Interviewer: The target is MATH domain and coiled-coil domain-containing protein At3g58250-like isoform X1, from Nicotiana tomentosiformis.

Target sequence: MYLVLKIHQICRNIKLKKFSTHKDKILVSPLSIFNEFWGSYLMKFESFYKLSENGIDMYESNEFEACGYKWKLIIYPNGDDNIEGNDYISVYLAIANDSSLPGGWEANAVFSFFLFNHLCENYLVIRGQVLRFHKVKSKWGFSKFISHKALKEQSDGYLVDDSIIIGAEVFVVKSQ

Starting minibinder: MKYRATSVEAEVDKDNGMYVYKEVKVKDDSPENRKEVREQFKKSVKKMFGVDDAKVYVKYELEE

Folding the sequences together gives this model.
């Protein structure tokens, strides 16, 4: 299930959460919605490009729930050290509580990332396939989530006043 | 009866199973508008992901 229309409503109600970092200048506003088969997470960065200016190479979100698992988003503002990583933002979905899970755990999940367009008031959906999360491979995502060139293009509407809204939804298909 | 484009989709990384799509609104359905929708999205995909000449699929719905 996708949250297209509800994202617009949620964006008006996002409460700001001040982030205690080395620089204390980064504001991220999280929101989570879930049920027993599905979960979603939304983050608004008020000063996205200030992440790297403040020495943040990797940002981990708060945990959110879906289907008995706790998840987190991992964002690399300048890529995760791939060959072309500096030109791109990387985004991953990870199991957040694998040390608390029973041995032999696995989760087969389909997930989507989304990027809100402030001008069109809709979103871009970047969809992955069904992937198996387990103790050895508990993180999946895209090293080329979006280029800095596309994100910085003012007429494209994804970055407004250094603010972006990134989200994810997770559907666990087969938890056994 | 008229049809309009309601979404566009492209495969941007077959090896990682990555697809991108978005909603679109096209005022009138015509061969020219259908072509314009595809070409605009191809340009966006190239800018966003560095993929040239991505194959774009357009979804159409009946409009009253």

Designer: All structures and binding effects here, however plausible, are computed rather than measured.

Interviewer: What is the expected effect of changing the binder's glutamate 9 to alanine, asparagine 16 to threonine, lysine 47 to glutamate and phenylalanine 49 to leucine?

Designer: Binding is expected to fall sharply, with no reliable pose. In the starting design, Glu9 forms a salt bridge with target Arg127, and the helix residue Lys47 forms one with target Asp156. The variant removes the first and reverses the charge in the second, which may explain the loss, though it also trims the side chain resting on target Ile126.

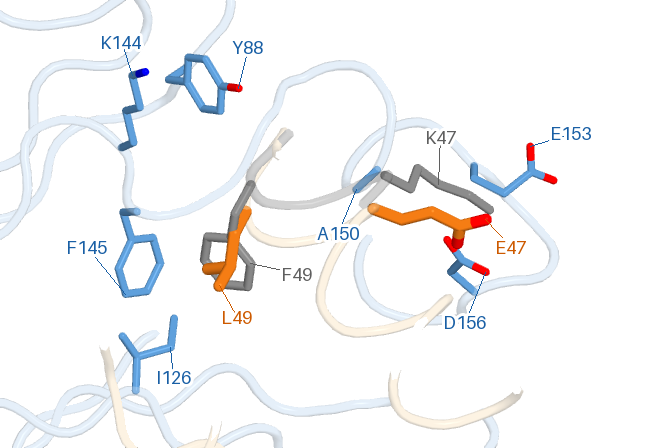
Lysine 47 to glutamate and phenylalanine 49 to leucine, laid onto the earlier pose near target Ile126 and Asp156, with old side chains gray, new ones orange and target residues blue. Dashes in these pictures mark polar contacts in a single prediction; the text goes by what most predictions agree on, which may be fewer bonds.

Interviewer: Is binding lost with glycine 17 to serine, aspartate 53 to asparagine and glutamate 63 to isoleucine?

Designer: Yes, predicted binding declines steeply, and the placement becomes uncertain. Binder Gly17 only grazes target Arg127, Gly128 and Gln129, and the other two are loop residues without steady target contact, so the contacts don't explain this.

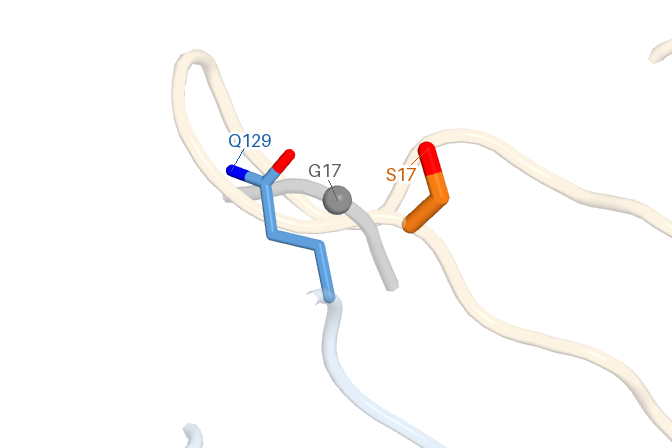
Glycine 17 to serine, beside target Gln129.

Interviewer: Could glycine 17 to glutamine with tyrosine 19 to isoleucine weaken the interaction?

Designer: Yes, it likely weakens it greatly; no dependable pose emerges. Binder Tyr19, in the second strand, pairs backbones with target Arg127 and lies against it. Isoleucine gives up the ring, while glutamine replaces a flexible glycine nearby. Either could matter.

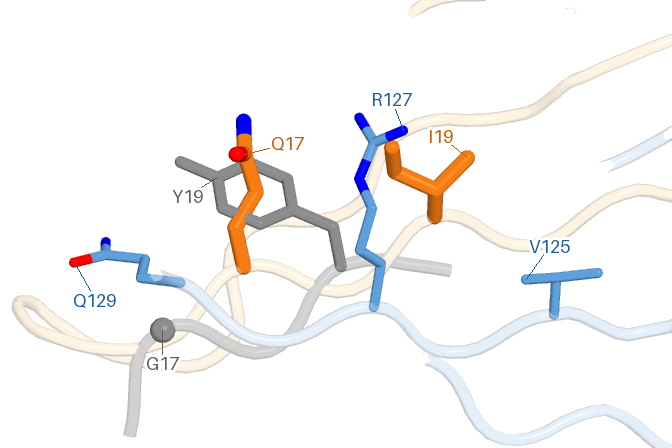
Glycine 17 to glutamine and tyrosine 19 to isoleucine, near target Val125, Arg127 and Gln129.

Interviewer: Is binding impaired by tyrosine 21 to leucine, lysine 47 to isoleucine and methionine 48 to leucine?

Designer: Yes, severely in the prediction, which finds no settled pose. Binder Tyr21 pairs backbones with target Val125 and covers its side chain, while Met48 nestles among target Leu124, Ile146 and Ala150. Both are reshaped, and isoleucine cannot keep Lys47's salt bridge.

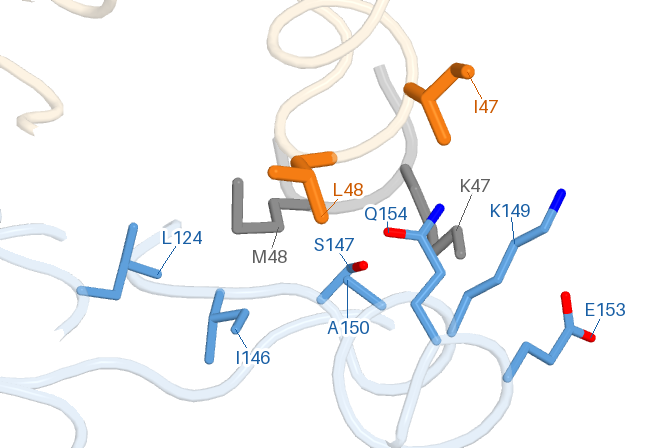
Lysine 47 to isoleucine and methionine 48 to leucine, near target Leu124, Ile146 and Ala150.

Interviewer: Is a variant with tyrosine 19 to leucine, tyrosine 21 to tryptophan, glutamate 23 to alanine and lysine 47 to glutamate predicted to bind better?

Designer: No, it is predicted far worse, without a trustworthy pose. It alters three binder residues that hydrogen-bond to the target strand at Arg127, Val125 and Asn122. It also puts a negative charge where the binder meets target Asp156, so there are several suspects.

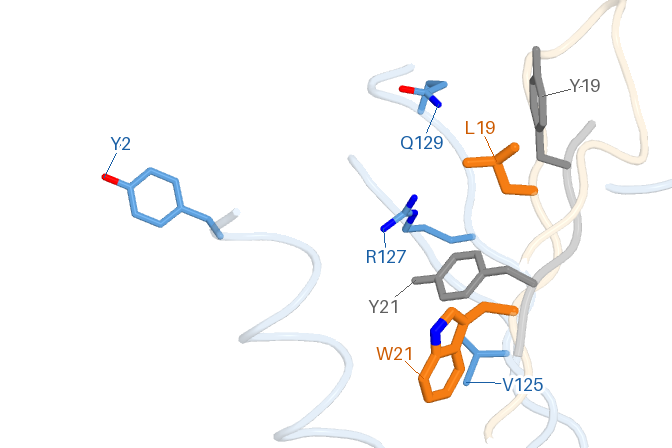
Tyrosine 19 to leucine and tyrosine 21 to tryptophan, near target Val125 and Arg127.

Interviewer: What should valine 20 to alanine with tyrosine 21 to glutamate do?

Designer: They are expected to diminish binding greatly, leaving the pose unresolved. Binder Val20 and Tyr21 cover target Leu124 and Val125. Shrinking one and charging the other plausibly strips nonpolar support from the paired strands.

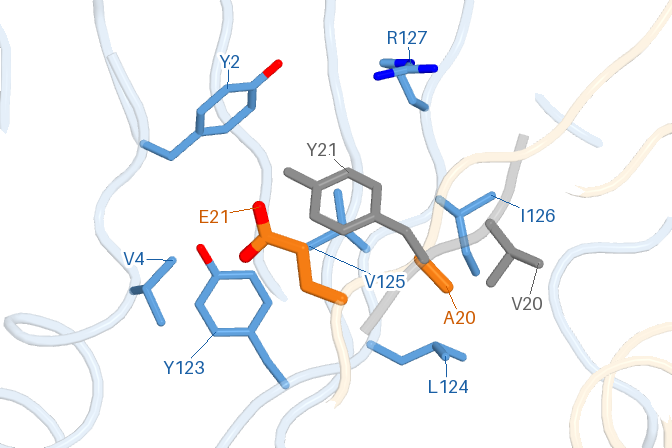
Valine 20 to alanine and tyrosine 21 to glutamate, laid onto the earlier pose beside target Leu124 and Val125.

Interviewer: Is binding lost with tyrosine 19 to threonine, methionine 48 to alanine and phenylalanine 49 to glutamine?

Designer: No, predicted binding improves, and this becomes the baseline. Binder Thr19 and Ala48 shed side-chain packing but keep their backbone hydrogen bonds to target Arg127 and Ser147. Gln49 trades phenylalanine's contact with target Ile126 for a hydrogen bond to the backbone of target Phe145, and binder Lys47 gains a salt bridge with target Glu153. Less bulk and better polar pairing may seat the helix more comfortably, but no substitution is isolated.

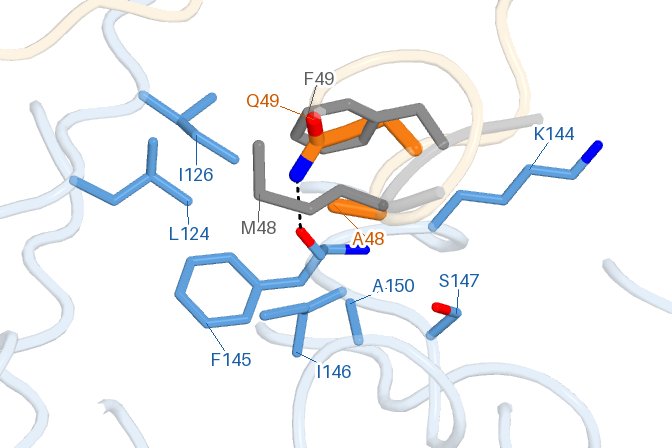
Methionine 48 to alanine and phenylalanine 49 to glutamine, near target Ile126, Phe145 and Ser147.

Interviewer: Could tyrosine 21 to tryptophan, alanine 48 to valine and glutamine 49 to tryptophan weaken the interaction?

Designer: Yes, it is likely much weaker, with no credible pose. All three add bulk, and binder position 49 loses the amide that bonds to target Phe145. Crowding is a possible cause.

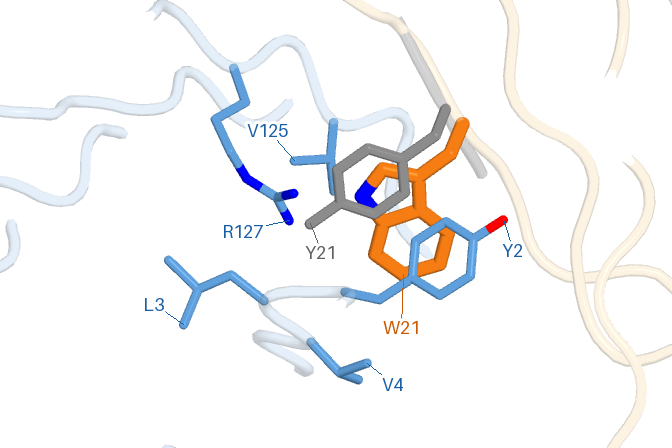
Tyrosine 21 to tryptophan, near target Val4, Val125 and Arg127.

Interviewer: Is binding impaired by threonine 19 to tyrosine, arginine 38 to glutamate, alanine 48 to leucine and glutamine 49 to phenylalanine?

Designer: Yes, heavily, and the predicted placement is unreliable. Binder Tyr19 and Phe49 were compatible with a pose at the start, so suspicion falls on Leu48, next to target Ser147, or on the charge reversal at helix position 38, although Arg38 has no steady target contact.

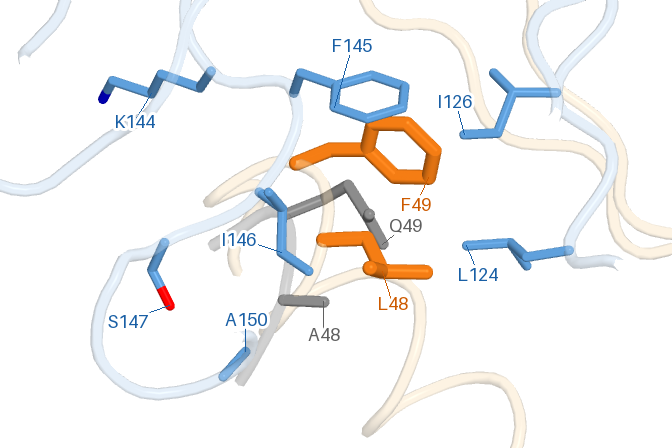
Alanine 48 to leucine and glutamine 49 to phenylalanine, near target Leu124, Phe145 and Ser147.

Interviewer: Do lysine 22 to glutamate, glutamate 23 to aspartate and alanine 48 to isoleucine make a better predicted binder?

Designer: No, a far worse one, with no clear pose. Binder Lys22 lies against target Leu124, probably through its long carbon chain, which glutamate shortens. Glu23's link to target Asn122 may suffer too, and a branched residue at binder position 48 may crowd the backbone bond to target Ser147.

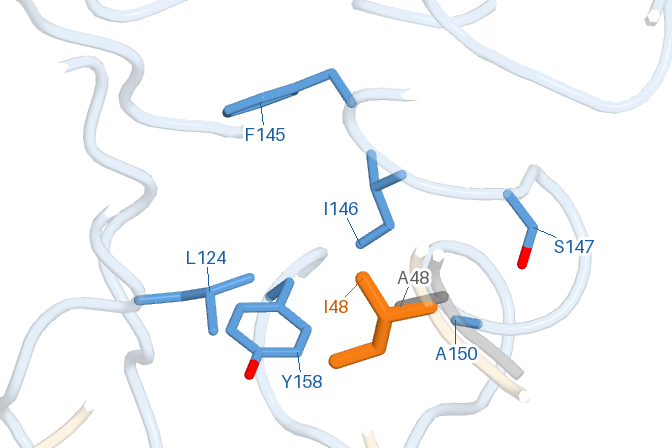
Alanine 48 to isoleucine, near target Leu124, Ile146 and Ser147.

Interviewer: What is the expected effect of glycine 17 to asparagine with threonine 19 to tryptophan?

Designer: They are expected to diminish binding. Binder Asn17 now rests against target Gln129, and Trp19 keeps the backbone bond to target Arg127, but its large ring finds no steady packing. The contacts alone don't account for the decline.

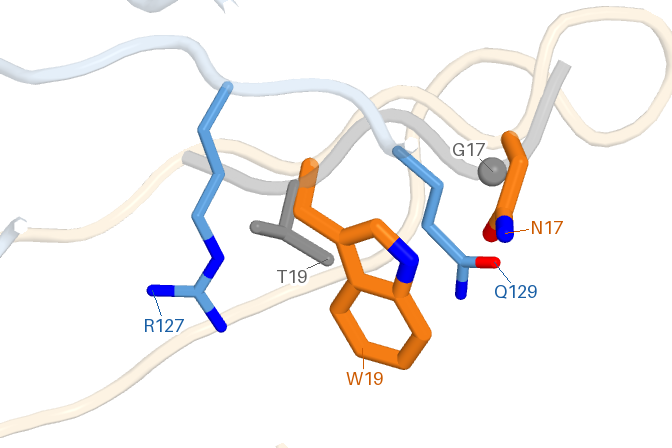
Glycine 17 to asparagine and threonine 19 to tryptophan, beside target Arg127 and Gln129.

Interviewer: Is binding lost with valine 12 to isoleucine and valine 24 to isoleucine?

Designer: No, a gain is predicted, and this is the new baseline. Binder Val12, in the first strand, has no steady target contact, but Ile12, one carbon larger, reaches target Ile126 and Phe142 as binder Met18 leaves Phe142. Ile24 stays off the target. That nonpolar patch is the likelier source of the gain, though the two substitutions come together.

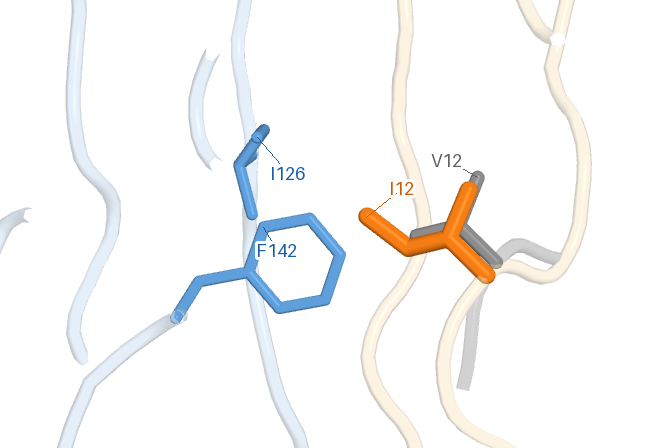
Valine 12 to isoleucine, beside target Ile126 and Phe142.

Interviewer: Could tyrosine 21 to phenylalanine, alanine 48 to methionine and glutamine 49 to phenylalanine weaken the interaction?

Designer: Yes, they likely weaken it. Binder Phe21 keeps tyrosine's contacts with target Val125, while Met48 and Phe49 restore their nonpolar packing. However, the side-chain hydrogen bond to target Phe145 disappears, and binder Ile12 loses target Ile126 and Phe142. Phe49 may be competing with Ile12 for the same surface.

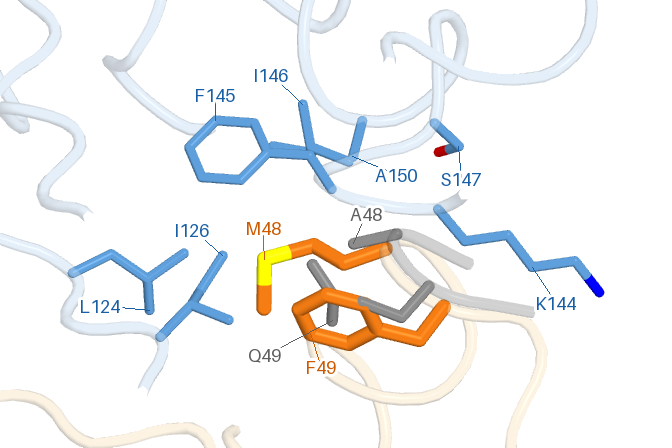
Alanine 48 to methionine and glutamine 49 to phenylalanine, near target Leu124, Ile126 and Phe145.

Interviewer: Is binding impaired by isoleucine 12 to threonine, threonine 19 to isoleucine, lysine 47 to phenylalanine and alanine 48 to leucine?

Designer: Yes, it is predicted to be badly impaired, with no stable placement. Binder Thr12 brings a hydroxyl to a nonpolar patch, and Phe47 cannot pair with target Glu153 or Asp156. Ile19 and Leu48 also appear in earlier variants that lose their pose.

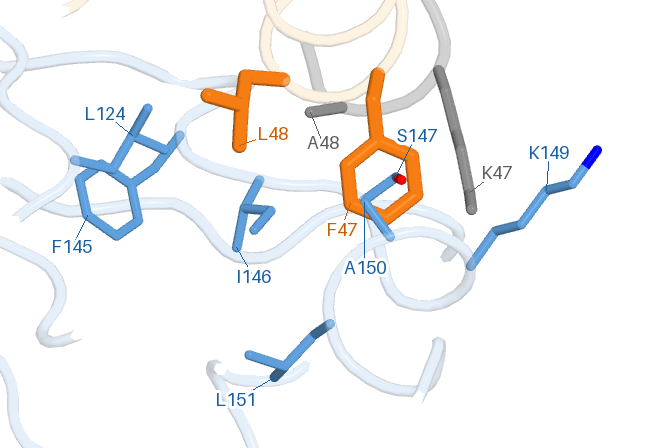
Lysine 47 to phenylalanine and alanine 48 to leucine, laid onto the earlier pose near target Ser147, Lys149 and Ala150.

Interviewer: Is the variant with lysine 47 to glycine and alanine 48 to valine predicted to be the better binder?

Designer: No, it is predicted much worse, and its pose is doubtful. Glycine removes binder Lys47's salt bridges and its packing against target Lys149 and Ala150. Neither glycine nor valine favors a helix, so the backbone bonds to target Ser147 may suffer as well.

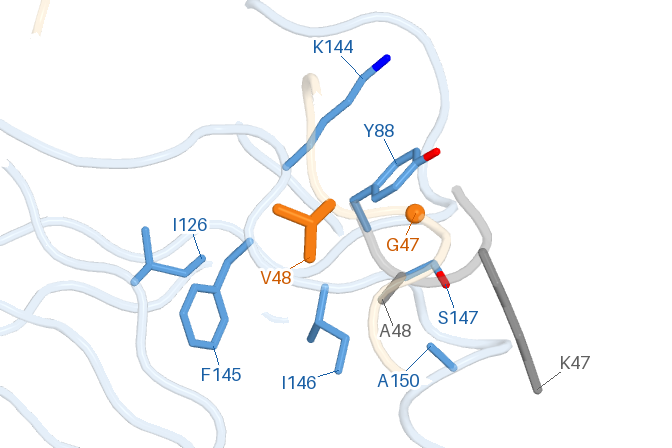
Lysine 47 to glycine and alanine 48 to valine, near target Ile146, Ser147 and Ala150.

Interviewer: What do you expect from asparagine 16 to glycine, glycine 17 to asparagine, alanine 48 to methionine and glutamine 49 to phenylalanine?

Designer: A large drop in predicted binding. Binder Asn17 gains a backbone bond with target Gln129, and Met48 reaches as far as target Tyr158, while position 16 loses its faint contacts. Again, with Met48 and Phe49 present, binder Ile12 loses its patch and the bond to target Phe145 goes. The added contacts apparently don't compensate.

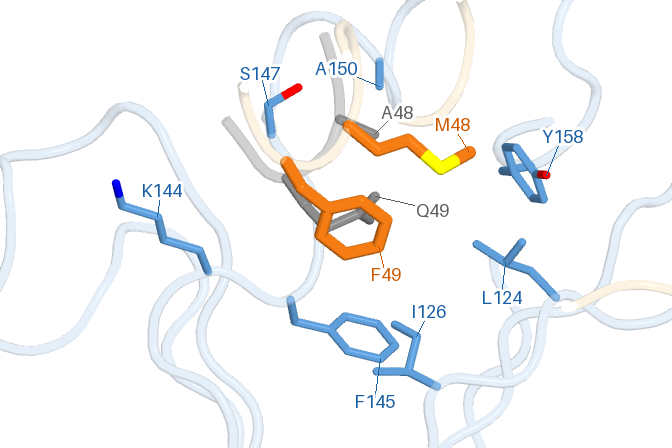
Alanine 48 to methionine and glutamine 49 to phenylalanine, near target Ile126, Phe145 and Tyr158.

Interviewer: Is binding lost with glutamate 9 to tyrosine, tyrosine 21 to serine, lysine 22 to asparagine and glutamate 23 to aspartate?

Designer: Yes, modelled binding declines sharply, and the pose shifts. Binder Ser21 pairs with target Tyr123 instead of Val125, Asn22 moves from target Leu124 to Asn122, and Gly17 now pairs with target Arg127. Asp23 and Tyr9 have no steady partner. The strand seems to slip by two residues, perhaps because small polar side chains no longer hold it in register.

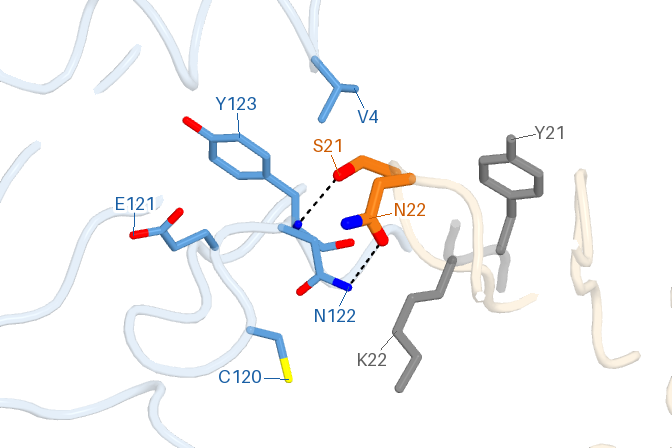
Tyrosine 21 to serine and lysine 22 to asparagine, with the old binder laid onto the new pose near target Asn122 and Tyr123.

Interviewer: Could threonine 19 to valine with glutamate 23 to aspartate weaken the interaction?

Designer: Yes, likely by a wide margin. Binder Val19 bonds to the backbone of target Val125 instead of Arg127, Asp23 only brushes target Asn122, and binder Ile12 and Val20 both lose target Ile126. These modest substitutions appear to disturb the register, though I can't say which is responsible.

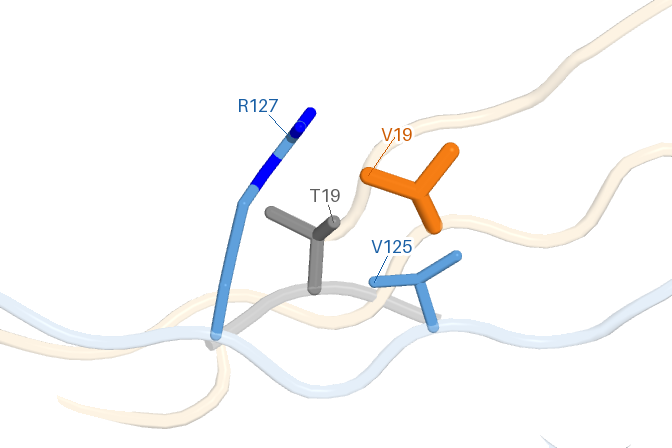
Threonine 19 to valine, with the old binder laid onto the new pose near target Val125 and Arg127.

Interviewer: Is binding impaired by alanine 5 to lysine, methionine 18 to valine, lysine 22 to glutamine and serine 44 to isoleucine?

Designer: Not at all; it is predicted to be enhanced, and this becomes the baseline. Binder position 18 moves from target Phe111 and Gly128 onto Ile126 and Phe142, a good match for compact, nonpolar valine. Binder Lys5 newly reaches target Leu5. Target Leu124 keeps its contact with Gln22, gains binder Phe41 and is lightly touched by Ile44. These gains seem to outweigh the loss of Lys47's bridge to target Glu153 and of the contacts from Ile12 and Gln49 to target Phe142, but the credit can't be divided.

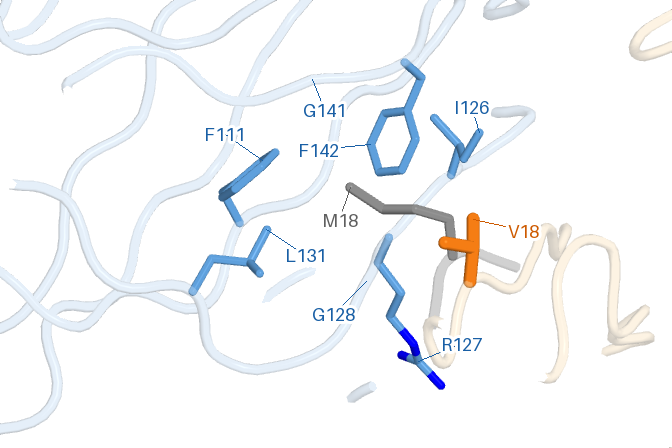
Methionine 18 to valine, near target Phe111, Ile126 and Phe142.

Interviewer: Which design is best overall?

Designer: That one, which carries all three accepted sets of substitutions. It is predicted to bind far better than the start, with a confidently modelled interface.

Final sequence: MKYRKTSVEAEIDKDNGVTVYQEIKVKDDSPENRKEVREQFKKIVKKAQGVDDAKVYVKYELEE

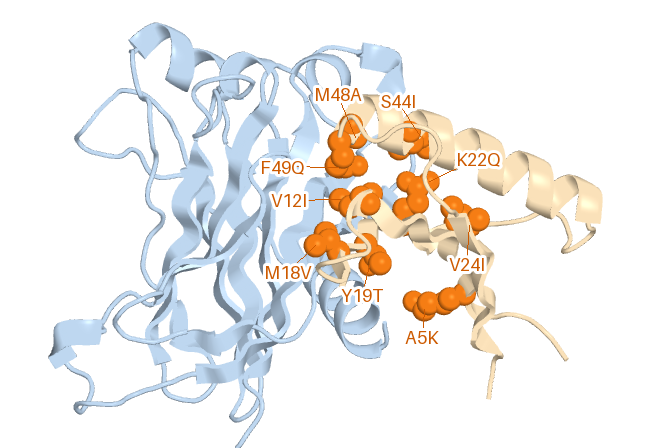
The final complex, with the target pale blue, the binder pale orange and side chains that differ from the start as orange spheres.

Interviewer: What does this target want from a binder?

Designer: The predictions favor a strand held in register, with binder Thr19, Tyr21 and Glu23 hydrogen-bonded to target Arg127, Val125 and Asn122. Position 21 does best with tyrosine, whose ring covers target Val4 and Val125. Medium-sized nonpolar residues at binder positions 12, 18 and 20 suit target Ile126 and its surroundings, while Val20, Gln22 and Phe41 cover target Leu124.

On the binder's helix, they favor a positive Lys47 for target Asp156, a small Ala48 bonded to target Ser147, and a polar Gln49 for the backbone of target Phe145.

They disfavor variants that replace Lys47 or Gly17, put aspartate at 23, or place branched residues at 48 or aromatic ones at 49. Each of those comes with other substitutions, so they are cautions rather than isolated effects. Here, extra bulk seems worthwhile only when it preserves the backbone pairing and the neighboring contacts.